User: The target is a thioesterase domain protein from Teredinibacter turnerae.

Target sequence: MSAEVKPSNSQRWLPRVGSNPDAELRLFCLSYAGGGASVYYPWRHVVPDLVEVCPVQLPGREERVDEPCISEFDQVIEILAPVMGEHLDIPYMIYGHSMGAGLAFELSHRLLNDYDKPPSHLFVGAHRSPTQPYGYPSVKSTSEDVVLDVLSGFEGMPEAILKNRELLDLFLPILRSDLLVCETYRYRERTPLACPITLFTGRDDKNVTSQELVGWGDQTTGPFVHQELEAGHFFLKSHQKELLELVGVNLAGALENSVEHA

Starting minibinder: DFKEYFLEDILELIKENIDDEEEKEMFLEYVEELFELYTENDDDDDPFEILDKYLKEFKKKFDKGDFKLFLSFFLEFLEYLFN

A model of the two together, with the target as the first chain:
Amino acid sequence: MSAEVKPSNSQRWLPRVGSNPDAELRLFCLSYAGGGASVYYPWRHVVPDLVEVCPVQLPGREERVDEPCISEFDQVIEILAPVMGEHLDIPYMIYGHSMGAGLAFELSHRLLNDYDKPPSHLFVGAHRSPTQPYGYPSVKSTSEDVVLDVLSGFEGMPEAILKNRELLDLFLPILRSDLLVCETYRYRERTPLACPITLFTGRDDKNVTSQELVGWGDQTTGPFVHQELEAGHFFLKSHQKELLELVGVNLAGALENSVEHA
Amino acid sequence: DFKEYFLEDILELIKENIDDEEEKEMFLEYVEELFELYTENDDDDDPFEILDKYLKEFKKKFDKGDFKLFLSFFLEFLEYLFN
């Protein structure tokens, strides 16, 4: 199988698409910098039965570990949007965490613009407003030391990864590439989305300040809800039950509305 | 319990992505053993020293591509267990 930068196929980018043939709602999920699709796999055991959880797998990690990473924000969007565009046959929502929130926001606009099919709901977690500047040290001219400094500041990062050279040698290039995705993002002013946006934040998150959240509500003309958890930056892992209860209310609501239109 | 769901999902990913039955069995056994060490908790053993020993064994046994694949799933598994 050839590992190329340009789009290959739906199963490589969306390994779980089609996994629930009875689905009436699709939930796409995008991970934080350094993370993989598998962080979302437990969600399928908890969401309503008619929801298909479809995590995005970026190249360079997990089953895609032998593919080169993508380091440019716009390149991820250019490849991923048409892949997701093949799977808009039912209503869909997007959850994105940190880097994944930035990607989810731009994908929402891109899918609206290219396919006239915006998400029914955009969930963004632990991420600055799109109009706010990149908040990590620059990795453009990089030594490993800058990426290590960012990694060592991640709350909850296992010392085992930091102490094990083989794990670290695997992880640092992935993290650097994902940080470059974040760093190369450029906001463009546009007509706001019309779908609901729910912002999830961690009260104890040291990576995202209250000031950096200003402007999220301006990104939709629809409902905007901000829900704060008593958690750090990685609450998608540490507070999964609470997060999924809150997301689940919106999933269930969308399914109920679908039945009423039938 | 989300950690148990994650274990199930990682075991399935290993089964889906490793063709060699002996390598697959070795992965499954080791991942389950490490999960038990972490979830039963509470001792002074450094499971990552145990991990290093097992990674050396896997590296000797596994095809280079399969070892890299294991390492990538295992990285995510470790991040999950600590959160």

Every structure here is modeled, so each effect on binding is a prediction.

The first design changes the binder's Tyr5 to Asp and Asp44 to Glu. Tyr5 rests against the target's Pro42, His45 and Val46, while Asp44 has no lasting contact. Is it a worse binder than the start?

Advisor: Yes, it is predicted to bind worse. Asp5 keeps only His45, probably being too short and polar to cover the proline and valine. The start remains the running best.

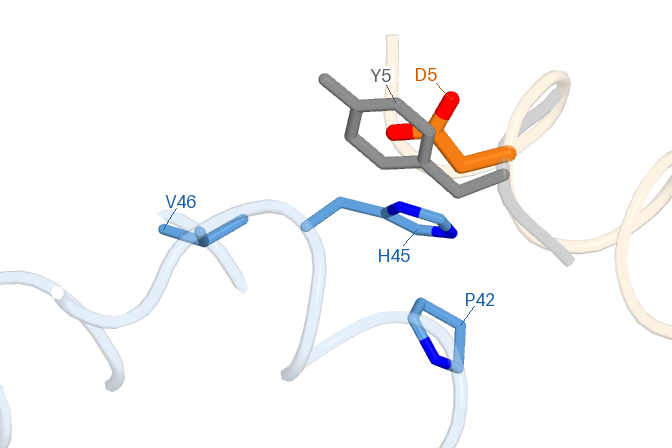
Tyr5 to Asp beside target Pro42, His45 and Val46, with the old side chain gray, the new one orange and the target blue. Throughout, dashed lines are the polar contacts of just the one model drawn; the description keeps to bonds found in a majority of the models.

User: Suppose we swap Asp9 to Phe, Phe67 to Asn and Lys68 to Ala. On the target, Asp9 touches Tyr41, Arg44 and His45, Phe67 meets Glu166, and Lys68 reaches Val65, Asp66 and Leu170. Is that an upgrade?

Advisor: No, a large predicted downgrade, with no reliable placement. Losing the salt bridges to Arg44 and Asp66 may contribute.

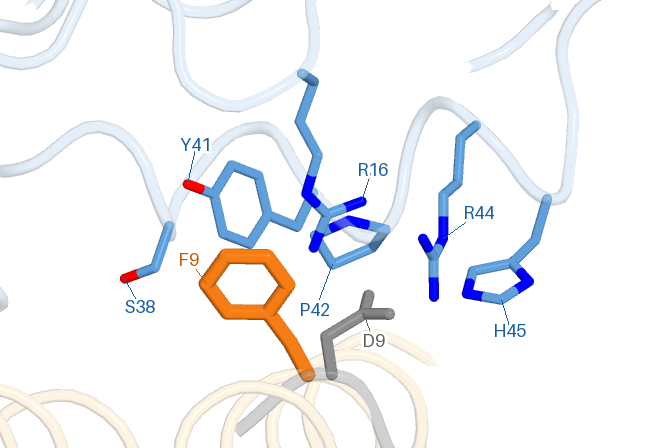
Asp9 to Phe, overlaid on the earlier pose, near target Tyr41, Arg44 and His45.

User: Phe2 nestles among the target's Val46, Gln240, Lys241 and Leu244, Phe73 against Glu62 and Glu63, and Leu78 against Ile161. How does binding shift with Phe2 to Tyr, Phe73 to Leu and Leu78 to Arg?

Advisor: It shifts downward in the model. Tyr2 loses Leu244, Leu73 loses Glu63, and Arg78 brings positive charge near the target's Lys237. Any of these could hurt.

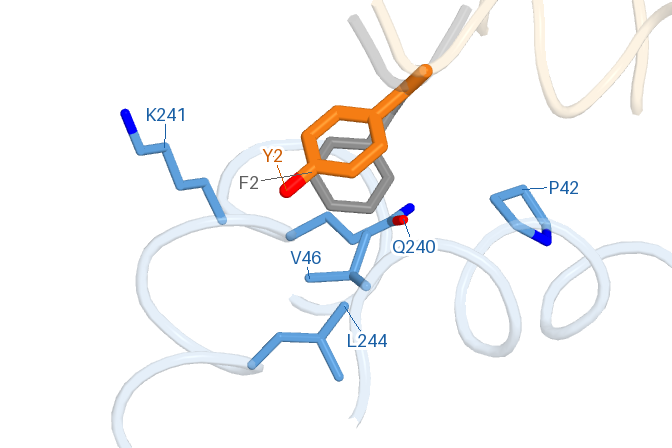
Phe2 to Tyr among target Val46, Gln240, Lys241 and Leu244.

User: Do Lys59 to Arg, Lys68 to Met and Phe73 to Tyr reduce affinity? The lysines pair with the target's Glu166 and Asp66, and Phe73 lies against Glu62 and Glu63.

Advisor: Yes, predicted affinity decreases. The binder repositions, with Tyr73 now against the target's Ser38 and Tyr41. Both salt bridges disappear, a plausible cause.

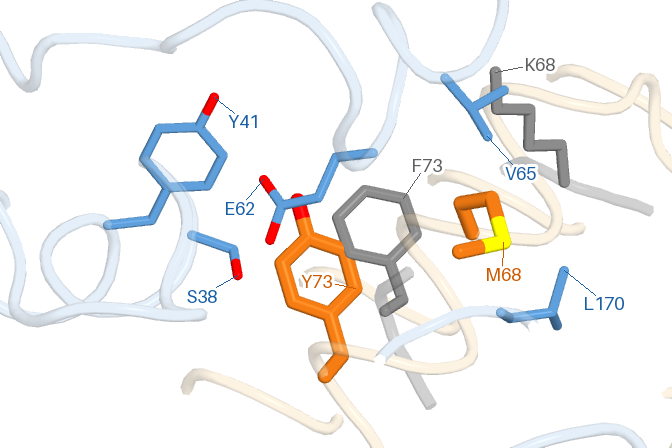
Lys68 to Met and Phe73 to Tyr, old binder overlaid on the new pose, near target Ser38, Tyr41, Glu62 and Val65.

User: Is the binder worse with Asp52 to Tyr and Lys68 to Tyr? Asp52 grazes the target's Asn164, and Lys68 contacts Val65, Asp66 and Leu170.

Advisor: Yes, it is predicted to be far worse, and its placement is uncertain. Position 68 again loses its charge, which may matter, though never as a lone substitution.

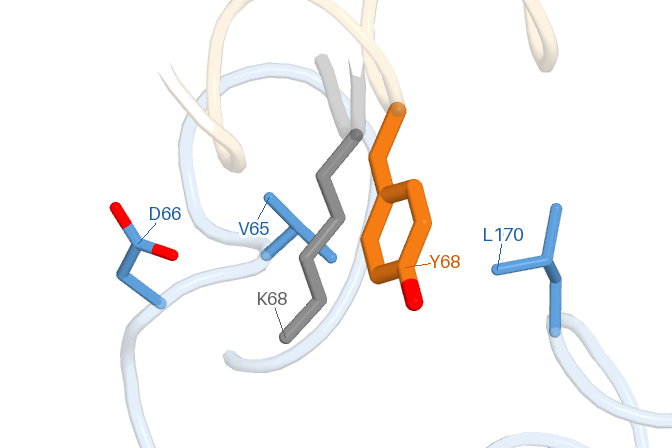
Lys68 to Tyr near target Val65, Asp66 and Leu170.

User: Would Leu28 to Val, Asp42 to Leu and Leu51 to Val be an upgrade? Only Leu51 reaches the target, brushing Leu167.

Advisor: Yes, a predicted upgrade, and this becomes the running best. Val51 still just brushes Leu167, and the others stay off the interface. The binder's Glu16 gains a salt bridge to the target's Arg16, but the substituted residues' own contacts don't explain the improvement.

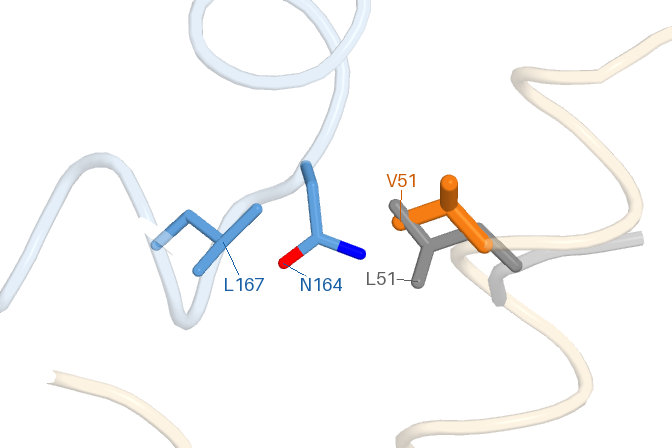
Leu51 to Val near target Asn164 and Leu167.

User: How does binding shift with Phe6 to Lys and Lys68 to Arg? Phe6 covers the target's Ser38 and Pro42, and Lys68 contacts Val65, Asp66 and Leu170.

Advisor: It drops sharply in the prediction. Arg68 keeps the Asp66 salt bridge. Lys6 hydrogen bonds to Ser38's backbone and still touches Pro42, but the binder's Tyr80 loses Val39 and Pro42. Charge may suit this nonpolar patch poorly.

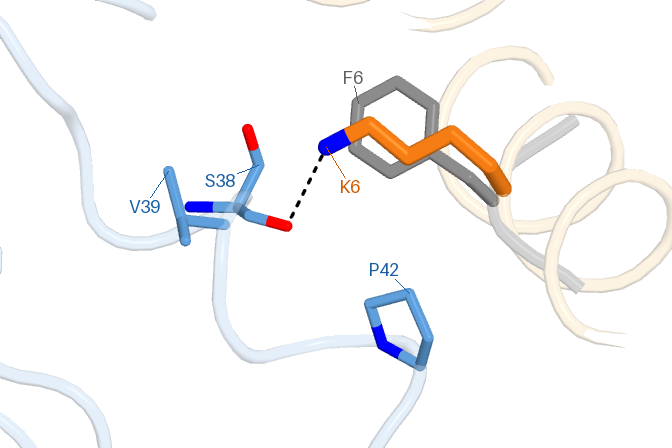
Phe6 to Lys beside target Ser38, Val39 and Pro42.

User: Do Lys68 to Arg and Glu79 to Leu reduce affinity? Lys68 pairs with the target's Asp66, while Glu79 hydrogen bonds to Tyr32, touches Pro158 and pairs with Lys237.

Advisor: No, predicted affinity increases, and both substitutions join the running best. Arg68 holds Asp66 and hydrogen bonds to Val65's backbone. Leu79 settles against Met157, Ile161 and Phe171, and its backbone bonds to Lys237. Covering that hydrophobic cluster may outweigh the lost salt bridge, though neither substitution is tested alone. This also points to Lys6 as the previous design's problem.

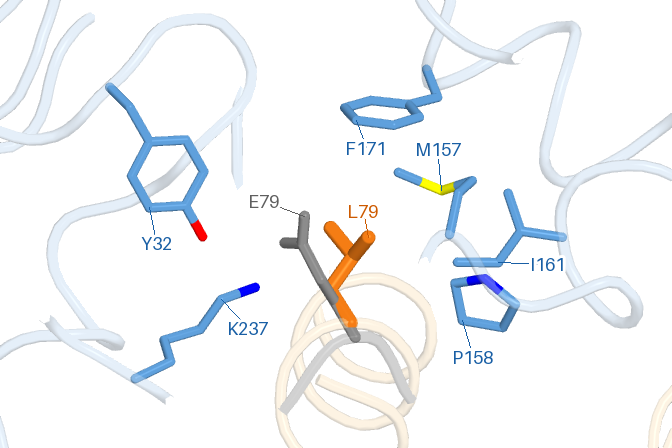
Glu79 to Leu among target Tyr32, Met157, Ile161, Phe171 and Lys237.

User: Is it a worse binder than the running best after Met26 to Gly and Asn83 to Gln? Met26 is off the interface in helix 2, and Asn83 touches the target's Lys237.

Advisor: Yes, far worse by prediction, although Gln83 adds Phe234 and Ser238. The contacts don't account for it, but glycine may destabilize the helix.

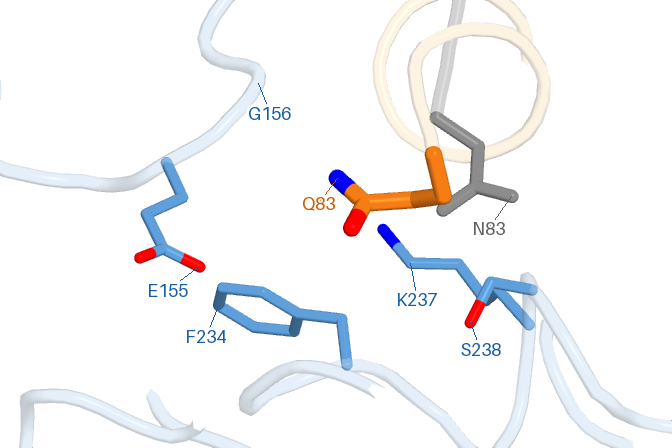
Asn83 to Gln near target Phe234, Lys237 and Ser238.

User: Suppose we take Glu32 to Arg, Glu76 to Tyr and Phe82 to Leu. Glu32 is off the interface, Glu76 sits by the target's like-charged Glu62, and Phe82 rests on Pro158. An upgrade?

Advisor: No, the model calls it a wash, so nothing carries forward. Tyr76 removes the charge clash, lies along Gly34, Gly35, Gly36, Arg61 and Glu62, and bonds to Gly34's backbone. Leu82 keeps Pro158. Added contact evidently need not improve the prediction.

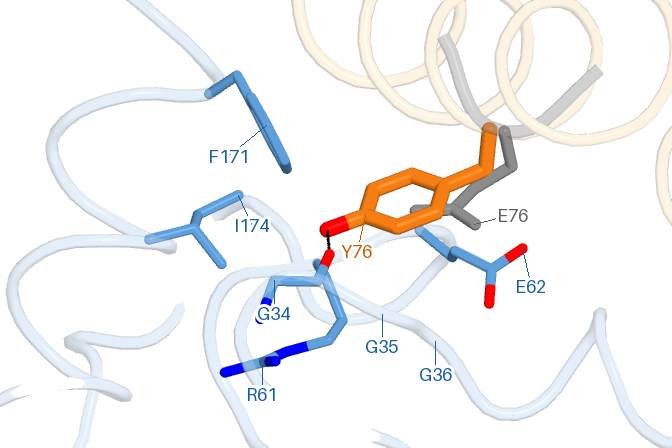
Glu76 to Tyr near target Gly34, Gly35, Gly36, Arg61 and Glu62.

User: How does binding shift, if at all, with Glu23 to Ile and Asp52 to Gln? Glu23 has no lasting contact, and Asp52 skims the target's Asn164.

Advisor: Predicted binding stays about level. Gln52 hydrogen bonds to Asn164, but such a bond may do little more than replace one to water.

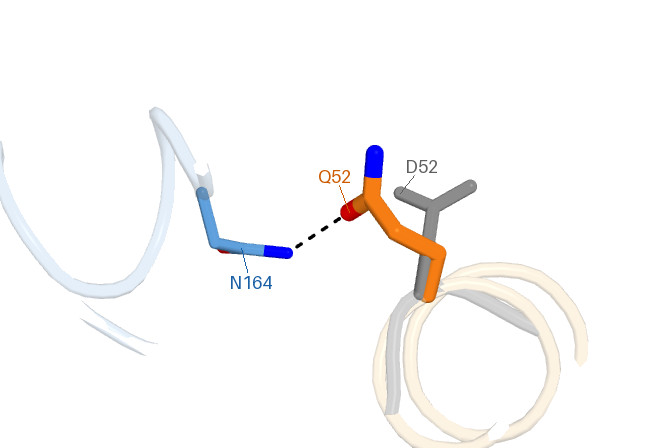
Asp52 to Gln beside target Asn164.

User: Do Phe2 to Gly, Asp9 to Met and Asp52 to Gln reduce affinity? Phe2 fills the target's patch around Val46 and Leu244, Asp9 bonds to Arg44 and His45, and Asp52 skims Asn164.

Advisor: Yes, predicted affinity falls steeply. Gly2 only grazes Pro42 and Gln240, and Met9 touches Tyr41 and Arg44 without the polar bonds. Gln52, here hardly in contact, was tolerated before, so the helix 1 substitutions are the likelier causes.

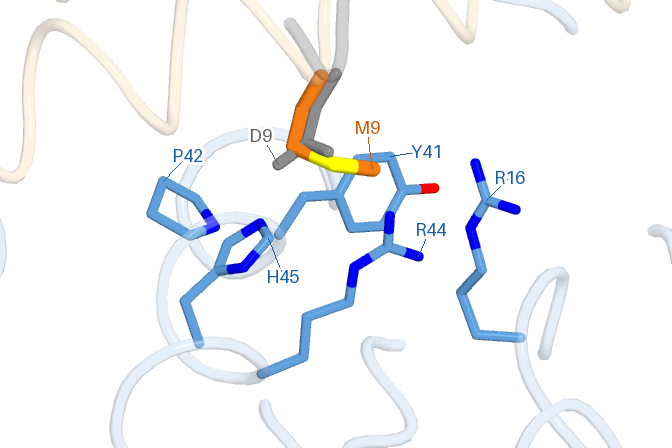
Asp9 to Met near target Tyr41, Arg44 and His45.

User: Is the binder worse with just Glu76 to Tyr and Phe82 to Leu, at the positions touching the target's Glu62 and Pro158?

Advisor: No, it is predicted to bind about the same. Tyr76 again lines the glycine loop and Leu82 keeps Pro158, so the binder's Arg32 probably wasn't masking a gain earlier.

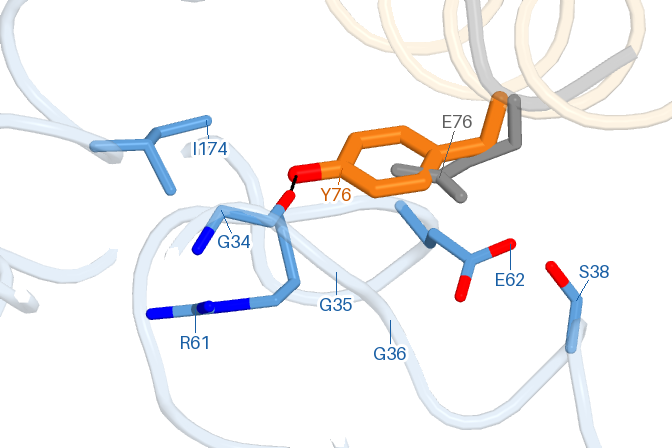
Glu76 to Tyr beside target Gly34, Gly35, Gly36 and Glu62.

User: Would Glu16 to Arg and Leu79 to Val be an upgrade? Glu16 now only brushes the target's Arg16, and Leu79 contacts Met157, Ile161, Phe171 and Lys237.

Advisor: No, a large computed downgrade. Val79 keeps only Lys237, apparently too short for the hydrophobic cluster. The new arginine bonds to the target's Pro15 backbone but faces its like-charged Arg16, and the binder's Phe2 loses most of its packing.

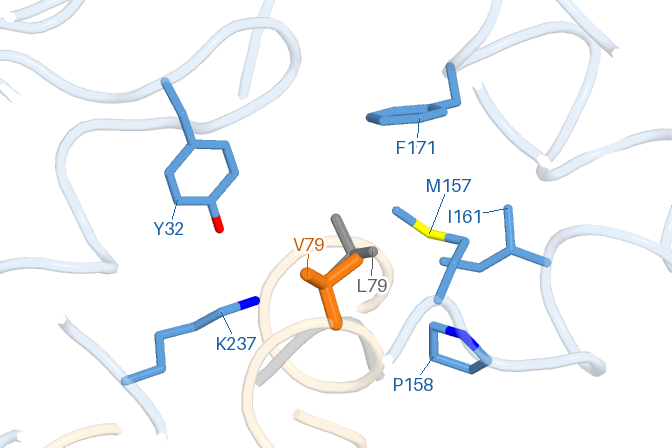
Leu79 to Val among target Met157, Ile161, Phe171 and Lys237.

User: How does binding shift with Asp52 to Leu, Lys59 to His and Asn83 to Tyr? The originals graze the target's Asn164, pair with Glu166 and touch Lys237, respectively.

Advisor: It shifts far downward in the model. Leu52 meets Ala160 and Ile161, while the binder's Phe48 and Val51 lose Ala160. Tyr83 adds Phe234 and a bond to Glu155's backbone. His59 trades the salt bridge for a hydrogen bond. That trade or the disturbed packing could be responsible.

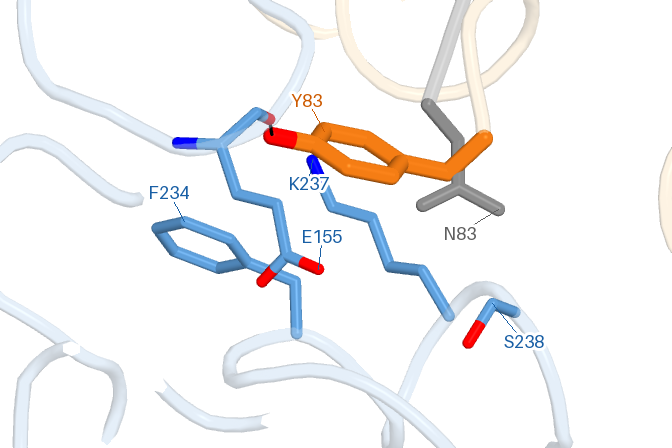
Asn83 to Tyr near target Glu155, Phe234 and Lys237.

User: Do Phe6 to Val and Tyr80 to His reduce affinity? Both rings touch the target's Pro42, with Phe6 also on Ser38, and Tyr80 on Val39 and Lys237 and bonded to Gln240.

Advisor: Yes, predicted affinity decreases greatly, and no dependable pose emerges. Smaller side chains probably leave the surface around Pro42 poorly covered.

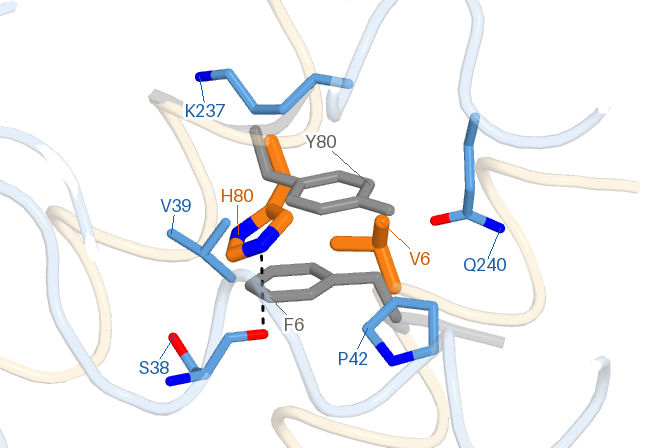
Tyr80 to His and Phe6 to Val near target Ser38, Val39, Pro42 and Gln240.

User: Is the binder worse after Phe6 to Tyr, Asp9 to Glu and Phe73 to Trp? On the target, Phe6 covers Ser38 and Pro42, Asp9 engages Tyr41, Arg44 and His45, and Phe73 meets Glu62 and Glu63.

Advisor: No, predicted binding is about the same. Those contacts persist, while Tyr6 hydrogen bonds to Ser38, Glu9 also pairs with the target's Arg16, and Trp73 bonds to Glu62. Keeping the rings and the acid likely explains the tolerance.

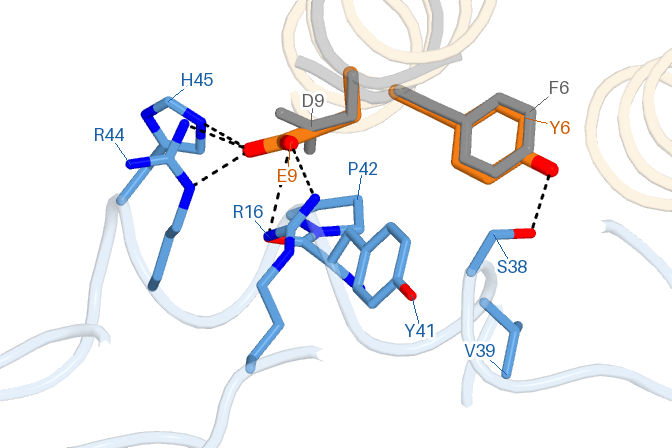
Asp9 to Glu and Phe6 to Tyr near target Arg16, Ser38, Pro42, Arg44 and His45.

User: Which design is best overall?

Advisor: The one carrying Leu28 to Val, Asp42 to Leu, Leu51 to Val, Lys68 to Arg and Glu79 to Leu. It has a confidently modeled interface and is predicted to bind better than the start.

Final sequence: DFKEYFLEDILELIKENIDDEEEKEMFVEYVEELFELYTENLDDDDPFEIVDKYLKEFKKKFDKGDFRLFLSFFLEFLLYLFN

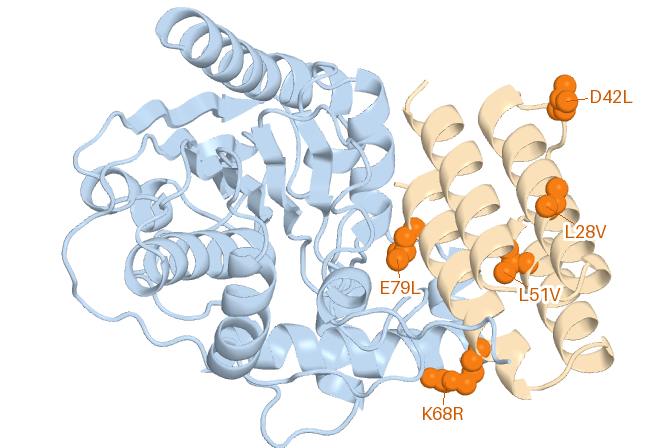
The final complex, target pale blue and binder pale orange, with side chains that differ from the start as orange spheres.

User: What does this target want from a binder?

Advisor: Binder helices 1 and 4 carry most of the interface, supported by helix 3. The predictions favor aromatic rings at binder positions 2, 5, 6 and 80, covering the target's surface from Ser38 to Val46 and near Gln240 and Leu244. They favor leucine at 79, joining the binder's Leu75 and Leu78 against the hydrophobic cluster around the target's Ile161.

They also favor matched charges: Asp or Glu at 9 for the target's Arg44, Lys at 59 for Glu166, and Arg or Lys at 68 for Asp66. Binder positions 76 and 82 appear more forgiving.

The predictions discourage shrinking or charging the hydrophobic anchors, removing those charge pairs, and putting glycine within a helix. Since the substitutions come in groups, each preference remains an inference.